User: The target is ribosomal RNA small subunit methyltransferase E from the Parcubacteria group, possibly just one domain.

Target sequence: MHRFFIEENIGESSKFKLPEDILRQIKNILKIKRGEKITIFDATGFDFISEYSGEDYVSIVEKLPNRREPERHIFLFQSILKKDKMEWIFQKGTEAGVYEFVPVLSSRSVKKDFNLLRAQKIIKEAAEQSGRGRIPGIREIMDFGEALEFVQKERVTGIIADPNSKKQLLEAMREPKIGIFIGPEGGFTEKEIAEAKECGFKAYSLGRLNLRSESAALVASWLMAQ

Starting minibinder: HEELSLEERFYALLRELDELMDSADEEMMRALRRYRRNGGGGDEEAYQRFTADLARILANADDEADDILRELRELFSDDDVFFFFNI

In silico complex, binder last:
Amino acid sequence: MHRFFIEENIGESSKFKLPEDILRQIKNILKIKRGEKITIFDATGFDFISEYSGEDYVSIVEKLPNRREPERHIFLFQSILKKDKMEWIFQKGTEAGVYEFVPVLSSRSVKKDFNLLRAQKIIKEAAEQSGRGRIPGIREIMDFGEALEFVQKERVTGIIADPNSKKQLLEAMREPKIGIFIGPEGGFTEKEIAEAKECGFKAYSLGRLNLRSESAALVASWLMAQ
Amino acid sequence: HEELSLEERFYALLRELDELMDSADEEMMRALRRYRRNGGGGDEEAYQRFTADLARILANADDEADDILRELRELFSDDDVFFFFNI
Repeated sequence: MHRFFIEENIGESSKFKLPEDILRQIKNILKIKRGEKITIFDATGFDFISEYSGEDYVSIVEKLPNRREPERHIFLFQSILKKDKMEWIFQKGTEAGVYEFVPVLSSRSVKKDFNLLRAQKIIKEAAEQSGRGRIPGIREIMDFGEALEFVQKERVTGIIADPNSKKQLLEAMREPKIGIFIGPEGGFTEKEIAEAKECGFKAYSLGRLNLRSESAALVASWLMAQ
Repeated sequence: HEELSLEERFYALLRELDELMDSADEEMMRALRRYRRNGGGGDEEAYQRFTADLARILANADDEADDILRELRELFSDDDVFFFFNI
């Protein structure tokens, strides 16, 4: 059954008019016929089992909580990487259950920006394909200090990847809101690790041999979702 | 036997992609259970191998997904790909 994200609240009506872009996909590409079932979902974590009318709307048959939506909110604070690596993280992080992406400009970042609109598109498509009940958020770029302040303000439990830590990330406590800080290609500086620890972050290792940053991000996210 | 229609081919490729993702997750879960059974937490070399295995499984799944996505793009023109993937 195909799933389509609706950017507006679907509401309580028994009928819902499909956005034109979705309608074109239904009619022209997927060739879904009158009476066939599709799922639509909004950002509320519910799936709406629907029946296509053959026209420009669906009839809502059933509203169900999305059971595949992760219970924990994983905030991935990813230091900016090269374009193809960042896009891979957005796609795979969404599939792994990331709740929100927070791009970070850290001291050793070589790449300093990325295309936010393209990132949002990648995240939306990955959420649709993976059966998520929400579209993960993405924030505008923060510097490292701003990211530490965000964690405190949002009451997120902060953890930071440090290959020198004796503590294994697998053993970290699974809190309801977890912020995972992943460094750039060159890693975090000792000063950045120290600043995070002063803010109450715990430093954890994914092993002493360095994983690539994009691999560390996905492994960390998957481990924290378990 | 008979050739698949465009729609049938499309749905088969989407199913392959879903199965690939489920298989990768199952493989990662097996690696985790194996690591825990073998004493876990105190063995840095085993931990390093475990996290490297997770990264390798994810990378292999990504490579296989690229083949499936390439076949999906070949089924459609650039305009059709835009409508389908919202790209």

Advisor: All structures and binding outcomes here come from computed models, not measurements.

User: Briefly: binder replacements G41P, L69H and F82P, and predicted binding?

Advisor: Gly41 and Phe82 sit in loops and Leu69 in helix 2, with no dependable contacts because the starting pose is uncertain. The mutant improves predicted binding and becomes the reference. Pro41 rests on target Glu171, Pro82 rests on Ile29, and His69 grazes Gln91 and Gln129. The prolines may stiffen the loops, but their separate effects are unknown.

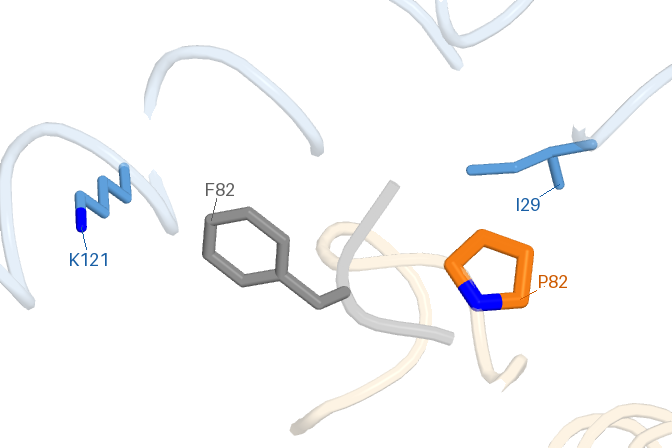
F82P near target Ile29 and Lys121, with the old side chain gray, the new one orange and target residues blue. Each close-up shows one of several predicted models, with close polar atoms joined by dashes; the text follows the consensus of the predictions, so the two can differ.

User: Is the predicted effect of F50L and L58M on affinity positive, negative, or null?

Advisor: In helix 2, Phe50 packs against target Leu223 and Leu58 against Leu218. The effect is strongly negative, leaving no reliable pose. Both new side chains are hydrophobic, so shape may matter: leucine is smaller than phenylalanine, and methionine more flexible than leucine.

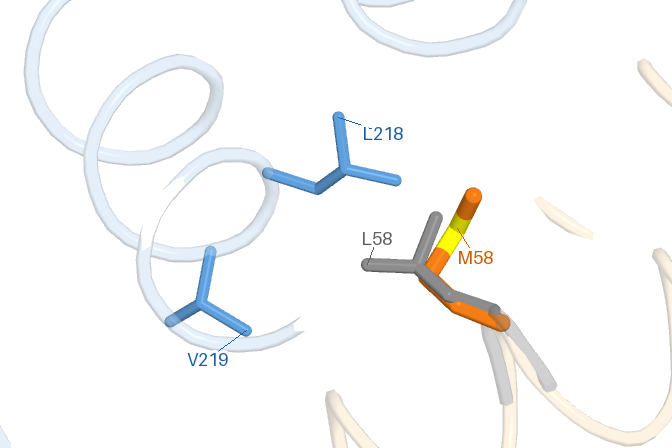
L58M overlaid on the reference pose, near target Leu218 and Val219.

User: Does modelled binding survive L32G, G42S, E45S and F84Y intact?

Advisor: Leu32, in helix 1, covers target Leu170 and Trp222. Gly42 only brushes Gln168, Glu45 brushes Arg208, and Phe84 brushes Gln25, Glu125 and Gln129. No, it weakens sharply and the pose becomes uncertain. L32G is my suspect, since glycine removes hydrophobic packing and tends to destabilize helices.

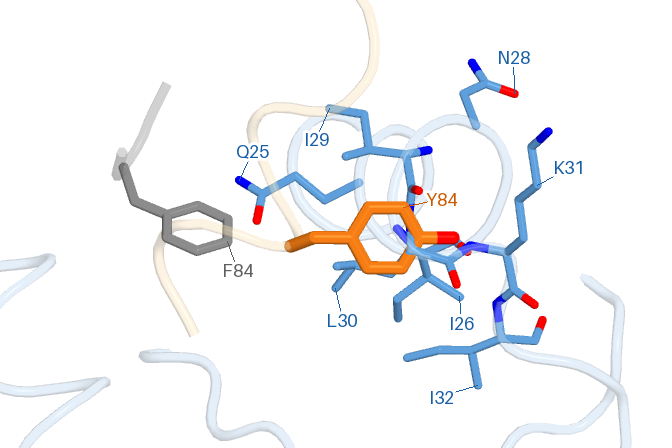
F84Y overlaid on the reference pose, near target Gln25, Ile29 and Leu30.

User: How would Q48R, F50W and F85L change the predicted interaction?

Advisor: Gln48 lies against target Gly207 to Leu209, hydrogen bonding to the Arg208 and Leu209 backbone. Phe50 meets Leu223, and Phe85 skims Glu125. They would weaken it greatly, with no dependable pose. Arg48 may repel target Arg208, and Trp50 may be too bulky.

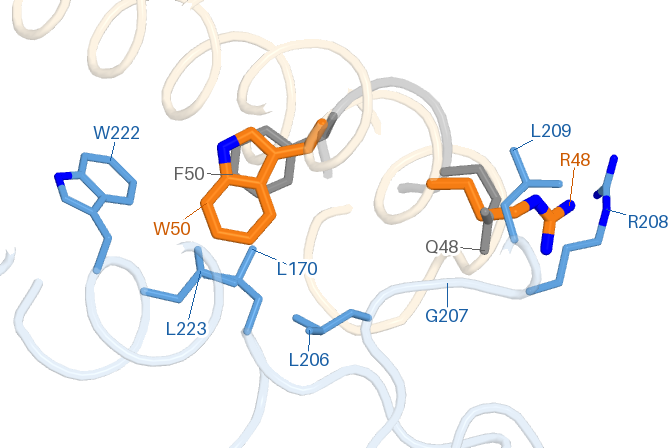
Q48R and F50W overlaid on the reference pose, near target Arg208, Leu209 and Leu223.

User: Should I expect Y47F, L54Q and F84L to leave binding intact, or change it?

Advisor: In helix 2, Tyr47 packs against target Gln168, Leu206 and Gly207 and hydrogen bonds to the Leu169 and Ser205 backbone. Leu54 contacts Val219, Trp222 and Leu223, while Phe84 makes only glancing contacts. Expect a large change for the worse, with no trustworthy pose. Losing the tyrosine hydroxyl or putting polar glutamine on a hydrophobic patch could explain it.

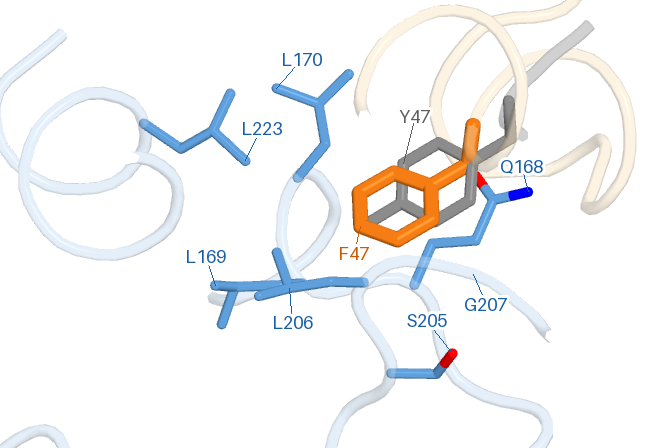
Y47F overlaid on the reference pose, near target Leu169, Ser205 and Leu206.

User: Are L14Y, L17M and L32M neutral for predicted binding?

Advisor: In helix 1, Leu14 has no consistent partner, Leu17 grazes target Gln129, and Leu32 covers Leu170 and Trp222. No, they are highly detrimental, and no clear pose emerges. Methionine may fit position 32 poorly, but the contacts don't account for so large a loss.

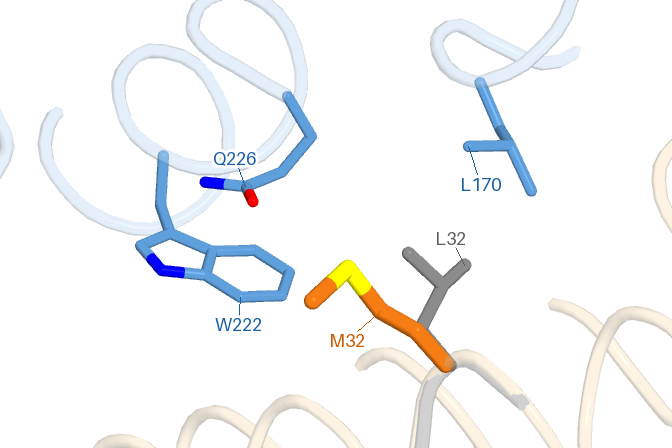
L32M overlaid on the reference pose, near target Leu170, Trp222 and Gln226.

User: Briefly: E7P, M29K and F84Y, and predicted binding?

Advisor: In helix 1, Glu7 rests on target Lys31 and Met29 on Trp222. Phe84 brushes Gln25, Glu125 and Gln129. The mutant improves predicted binding and is the new reference. Pro7 grazes Leu30 and Lys31, Tyr84 grazes Glu125 and Gln129, and Lys29 still packs on Trp222, presumably through its carbon chain. Binder Leu32 gains target Gln226, though binder Arg36 nears the like-charged Arg174. These shifts don't clearly explain the gain.

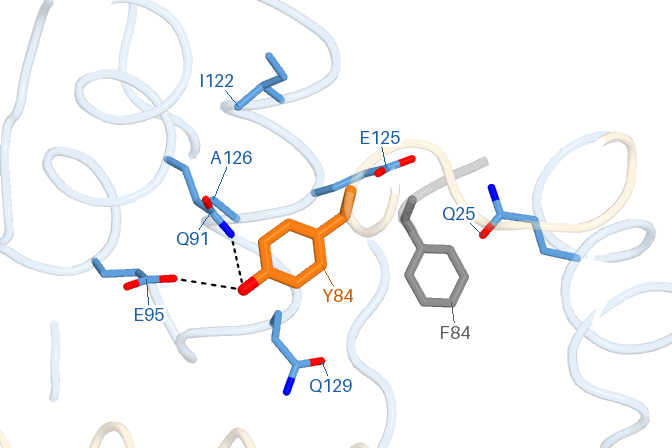
F84Y near target Gln91, Glu95, Glu125 and Gln129.

User: Is the computed effect of P7D, Y47E and D80P positive, negative, or null?

Advisor: Pro7 skims target Leu30 and Lys31, Asp80 skims Ile29, and Tyr47 bonds to the Leu169 and Ser205 backbone. The effect is very negative, and the pose is unresolved. Glu47 probably matters most, lacking both the ring and a hydrogen-bond donor.

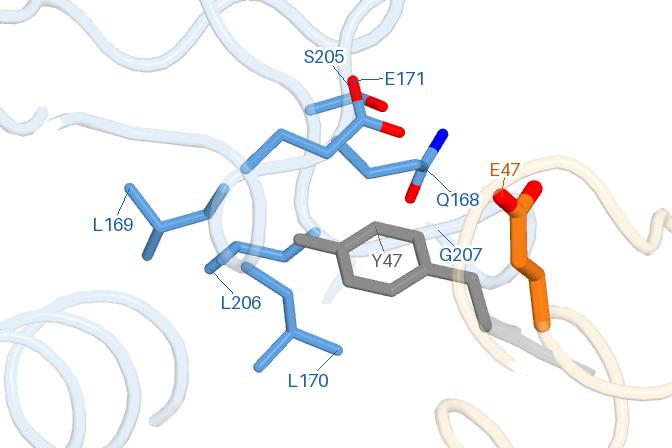
Y47E near target Gln168, Leu169, Ser205 and Leu206.

User: Does predicted binding survive M28E intact?

Advisor: Met28, in helix 1, lies against target Trp222. No, it weakens drastically, leaving no reliable pose. This lone replacement shows that position 28 matters, probably because a carboxylate is a poor partner for the indole's nonpolar face.

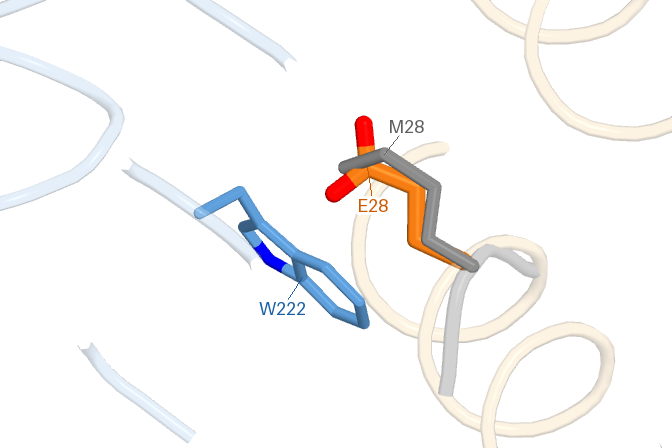
M28E overlaid on the reference pose, near target Trp222.

User: How would E44K, Y47W and L54F change the modelled interaction?

Advisor: Glu44 brushes target Gln168, Gly207 and Arg208. Tyr47 bonds to Leu169 and Ser205, and Leu54 covers Val219, Trp222 and Leu223. They would weaken it greatly. Lys44 only grazes Gln168, and Phe54 trades Leu223 for Leu218. Trp47 packs more widely but swaps tyrosine's bonds for one to the Leu206 backbone, while binder Thr51 loses its hold on Leu206. The larger rings may disturb helix 2's seating.

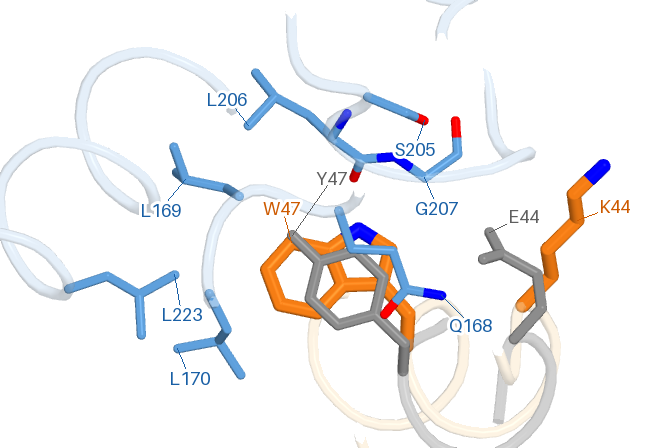
Y47W and E44K near target Gln168, Leu169 and Leu206.

User: Should I expect Y11F, L14R and Y47E to leave binding intact, or change it?

Advisor: Tyr11 rests on target His2, Leu14 grazes Gln129, and Tyr47 bonds to Leu169 and Ser205. Expect it to be much worse, with no settled pose. Losing tyrosine's ring and hydroxyl at 47 is again plausible as the cause, though not isolated.

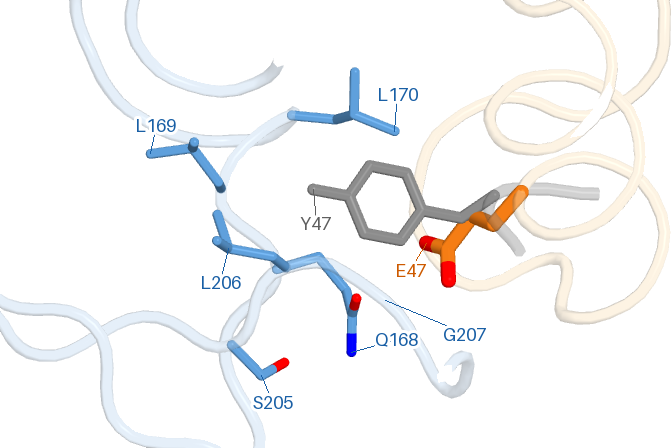
Y47E beside target Leu169, Ser205 and Gly207.

User: Are F10I and L58F neutral for predicted binding?

Advisor: Phe10, in helix 1, packs against target Leu30, and Leu58 against Leu218. No, they are beneficial, and this becomes the reference. Ile10 has no consistent partner, but Phe58 spans Ala96, Leu218, Val219 and Trp222. Fuller coverage of that hydrophobic patch probably outweighs lost packing elsewhere, including on target Ile29, Glu171 and Gln226.

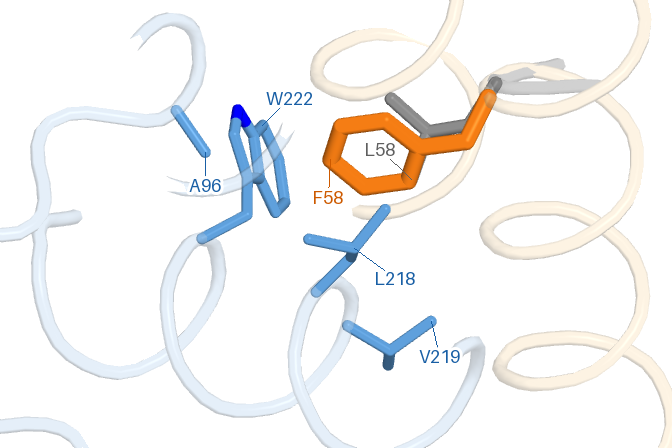
L58F near target Ala96, Leu218, Val219 and Trp222.

User: Briefly: E45D and Q48T, and predicted binding?

Advisor: Glu45 now has no steady partner, and Gln48 only skims target Arg208. There is essentially no effect, so the reference stays. Asp45 forms a salt bridge with Arg208, while Thr48 bonds to its backbone and packs on Leu209. Lost packing on target Gln25 and Gln129 may offset these gains.

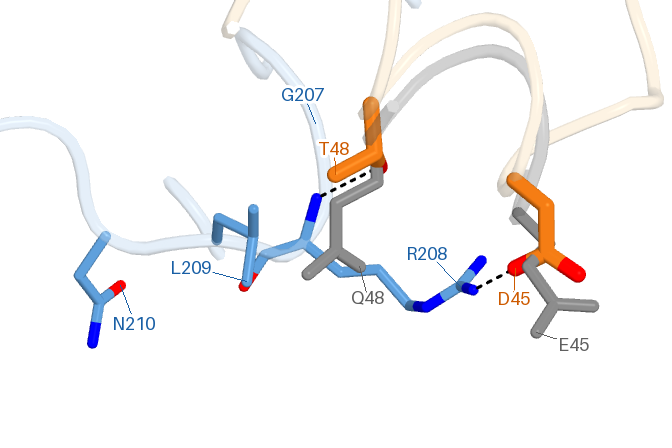
Q48T and E45D near target Arg208 and Leu209.

User: Is the predicted effect of I87V on affinity positive, negative, or null?

Advisor: Ile87, the binder's last residue, rests on target Gln129. The effect is about null, and the replacement isn't kept. Val87 merely brushes Arg3 and Glu128, suggesting that the tip contributes little in this pose.

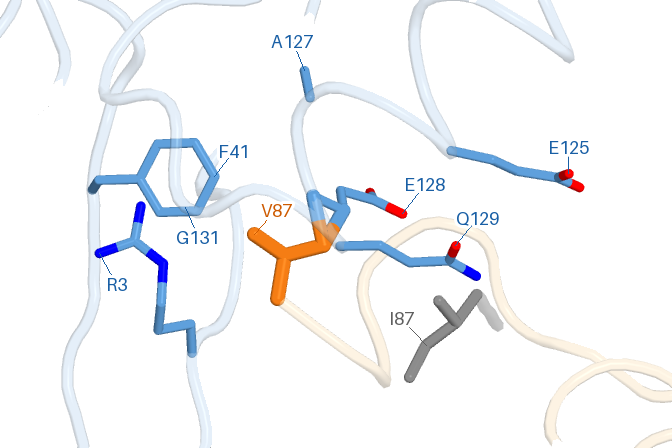
I87V near target Arg3, Glu128 and Gln129, with the old binder overlaid on the new pose.

User: Does computed binding survive M28I, D43N and Y47N intact?

Advisor: Met28 contacts target Trp222, Asp43 grazes Gln168, and Tyr47 packs along Ser205 to Gly207, bonding to Leu169 and Ser205. No, it weakens severely and the pose becomes unreliable. Asparagine is probably too short to replace tyrosine, and branched isoleucine may suit Trp222 less well.

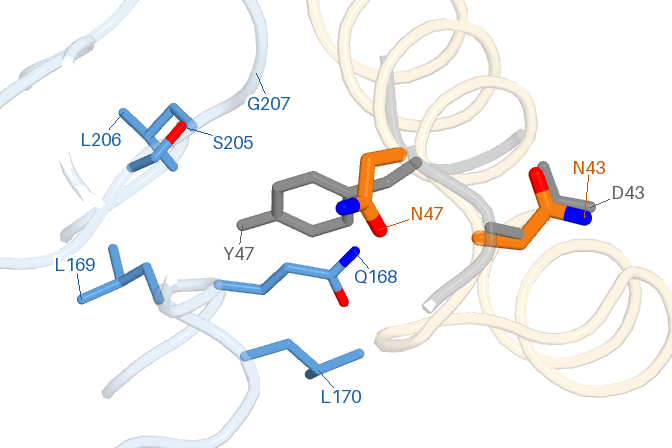
Y47N and D43N overlaid on the reference pose, near target Gln168, Leu169 and Ser205.

User: How would F83A change the predicted interaction?

Advisor: Phe83, in the binder's tail, packs against target Lys124. It would strengthen it, giving a new reference. The pose shifts, and Ala83 makes a backbone hydrogen bond to Glu125. Binder Pro7 gains target Lys31, and Leu14 and Met21 engage Gln129, although the salt bridge from Asp22 to target Arg67 goes. Removing the ring may let the tail settle closer.

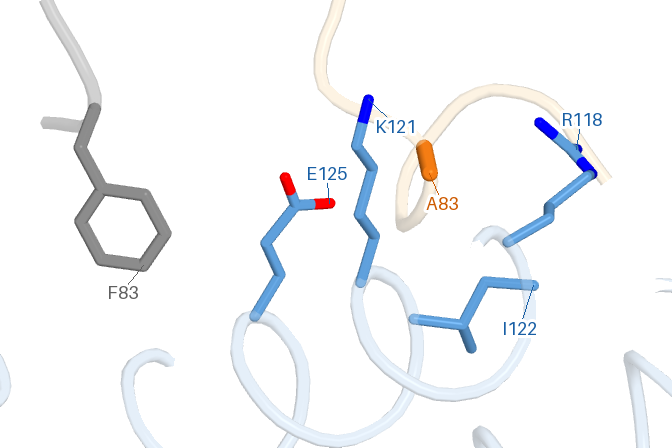
F83A near target Lys121, Ile122 and Glu125, with the old binder overlaid on the new pose.

User: Should I expect P7E, L32E, E44N and F58H to leave binding intact, or change it?

Advisor: Pro7 touches target Leu30 and Lys31, and Glu44 bonds to the Arg208 backbone. Leu32 covers Leu170, Trp222 and Gln226, while Phe58 covers Leu218, Val219 and Trp222. Expect a steep decline, with no dependable pose. Glu32 and His58 both bring polarity to the hydrophobic surface around Trp222, which probably costs the most.

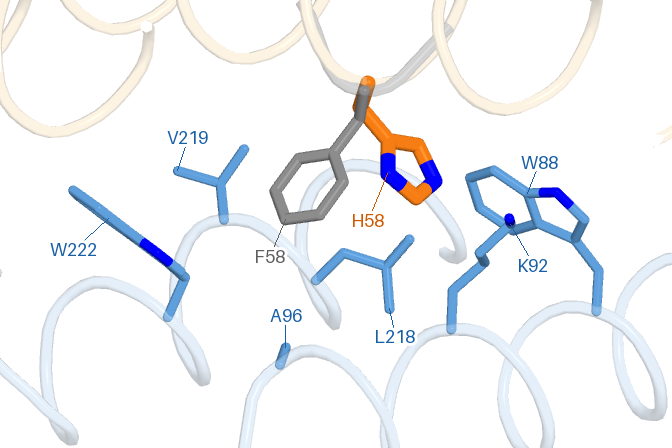
F58H overlaid on the reference pose, near target Leu218, Val219 and Trp222.

User: Are Q48T, T51I, D62A and I87V neutral for predicted binding?

Advisor: Gln48 bonds to the target's Arg208 and Leu209 backbone, and Thr51 to that of Leu206. Asp62 bonds to Trp88 and touches Lys92, while Ile87 packs on Glu87, Gln91 and Ile122. No, they are beneficial, and all are kept. Thr48 retains the Arg208 bond, Ile51 packs on Leu206 and Val219, and Ala62 and Val87 both meet Trp88. Earlier mutants with Q48T or I87V were neutral, hinting that the less polar Ile51 and Ala62 help, though the pose has since shifted.

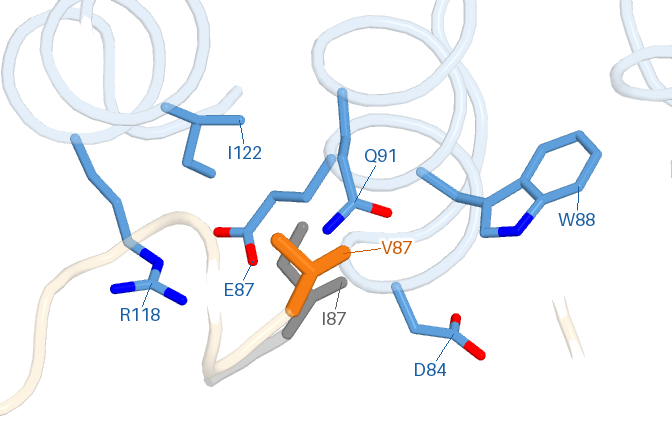
I87V near target Glu87, Trp88, Gln91 and Ile122.

User: Which design is best overall?

Advisor: That last mutant, with a confident modelled interface and far better predicted binding than the start.

Final sequence: HEELSLPERIYALLRELDELMDSADEEMKRALRRYRRNGGPGDEEAYTRFIADLARIFANAADEADDIHRELRELFSDDDVPAYFNV

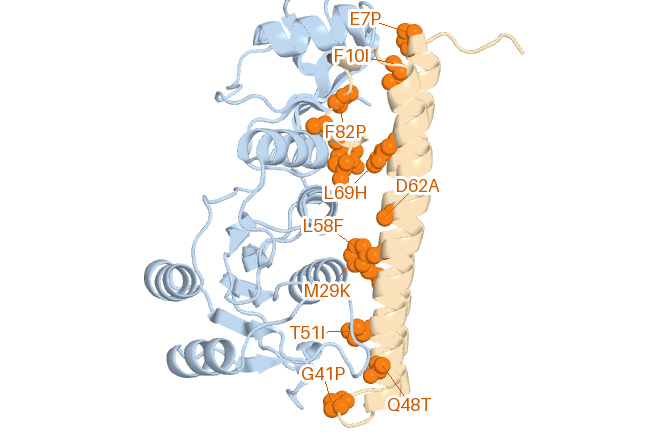
The final complex, with the target pale blue, the binder pale orange and side chains differing from the start as orange spheres.

User: What does this target want from a binder?

Advisor: The predictions favor nonpolar coverage of target Leu170, Leu206, Leu218, Val219, Trp222 and Leu223, supplied by binder Met28, Leu32, Phe50, Ile51, Leu54 and Phe58. Beside these, they favor tyrosine at 47 for packing and hydrogen bonds to the target's Leu169 and Ser205 backbone, and threonine or glutamine at 48 to bond with Arg208.

In the binder's tail, they favor small alanine at 83. Neighboring Tyr84 packs among target Gln91, Glu125 and Gln129 and hydrogen bonds to Glu95, while Val87 and helix 2's Ala62 rest on target Trp88.

They disfavor glutamate at 28 and, on the less certain evidence of combined replacements, polar side chains at 32, 54 and 58, smaller or larger ones at 50, and any replacement tried for Tyr47.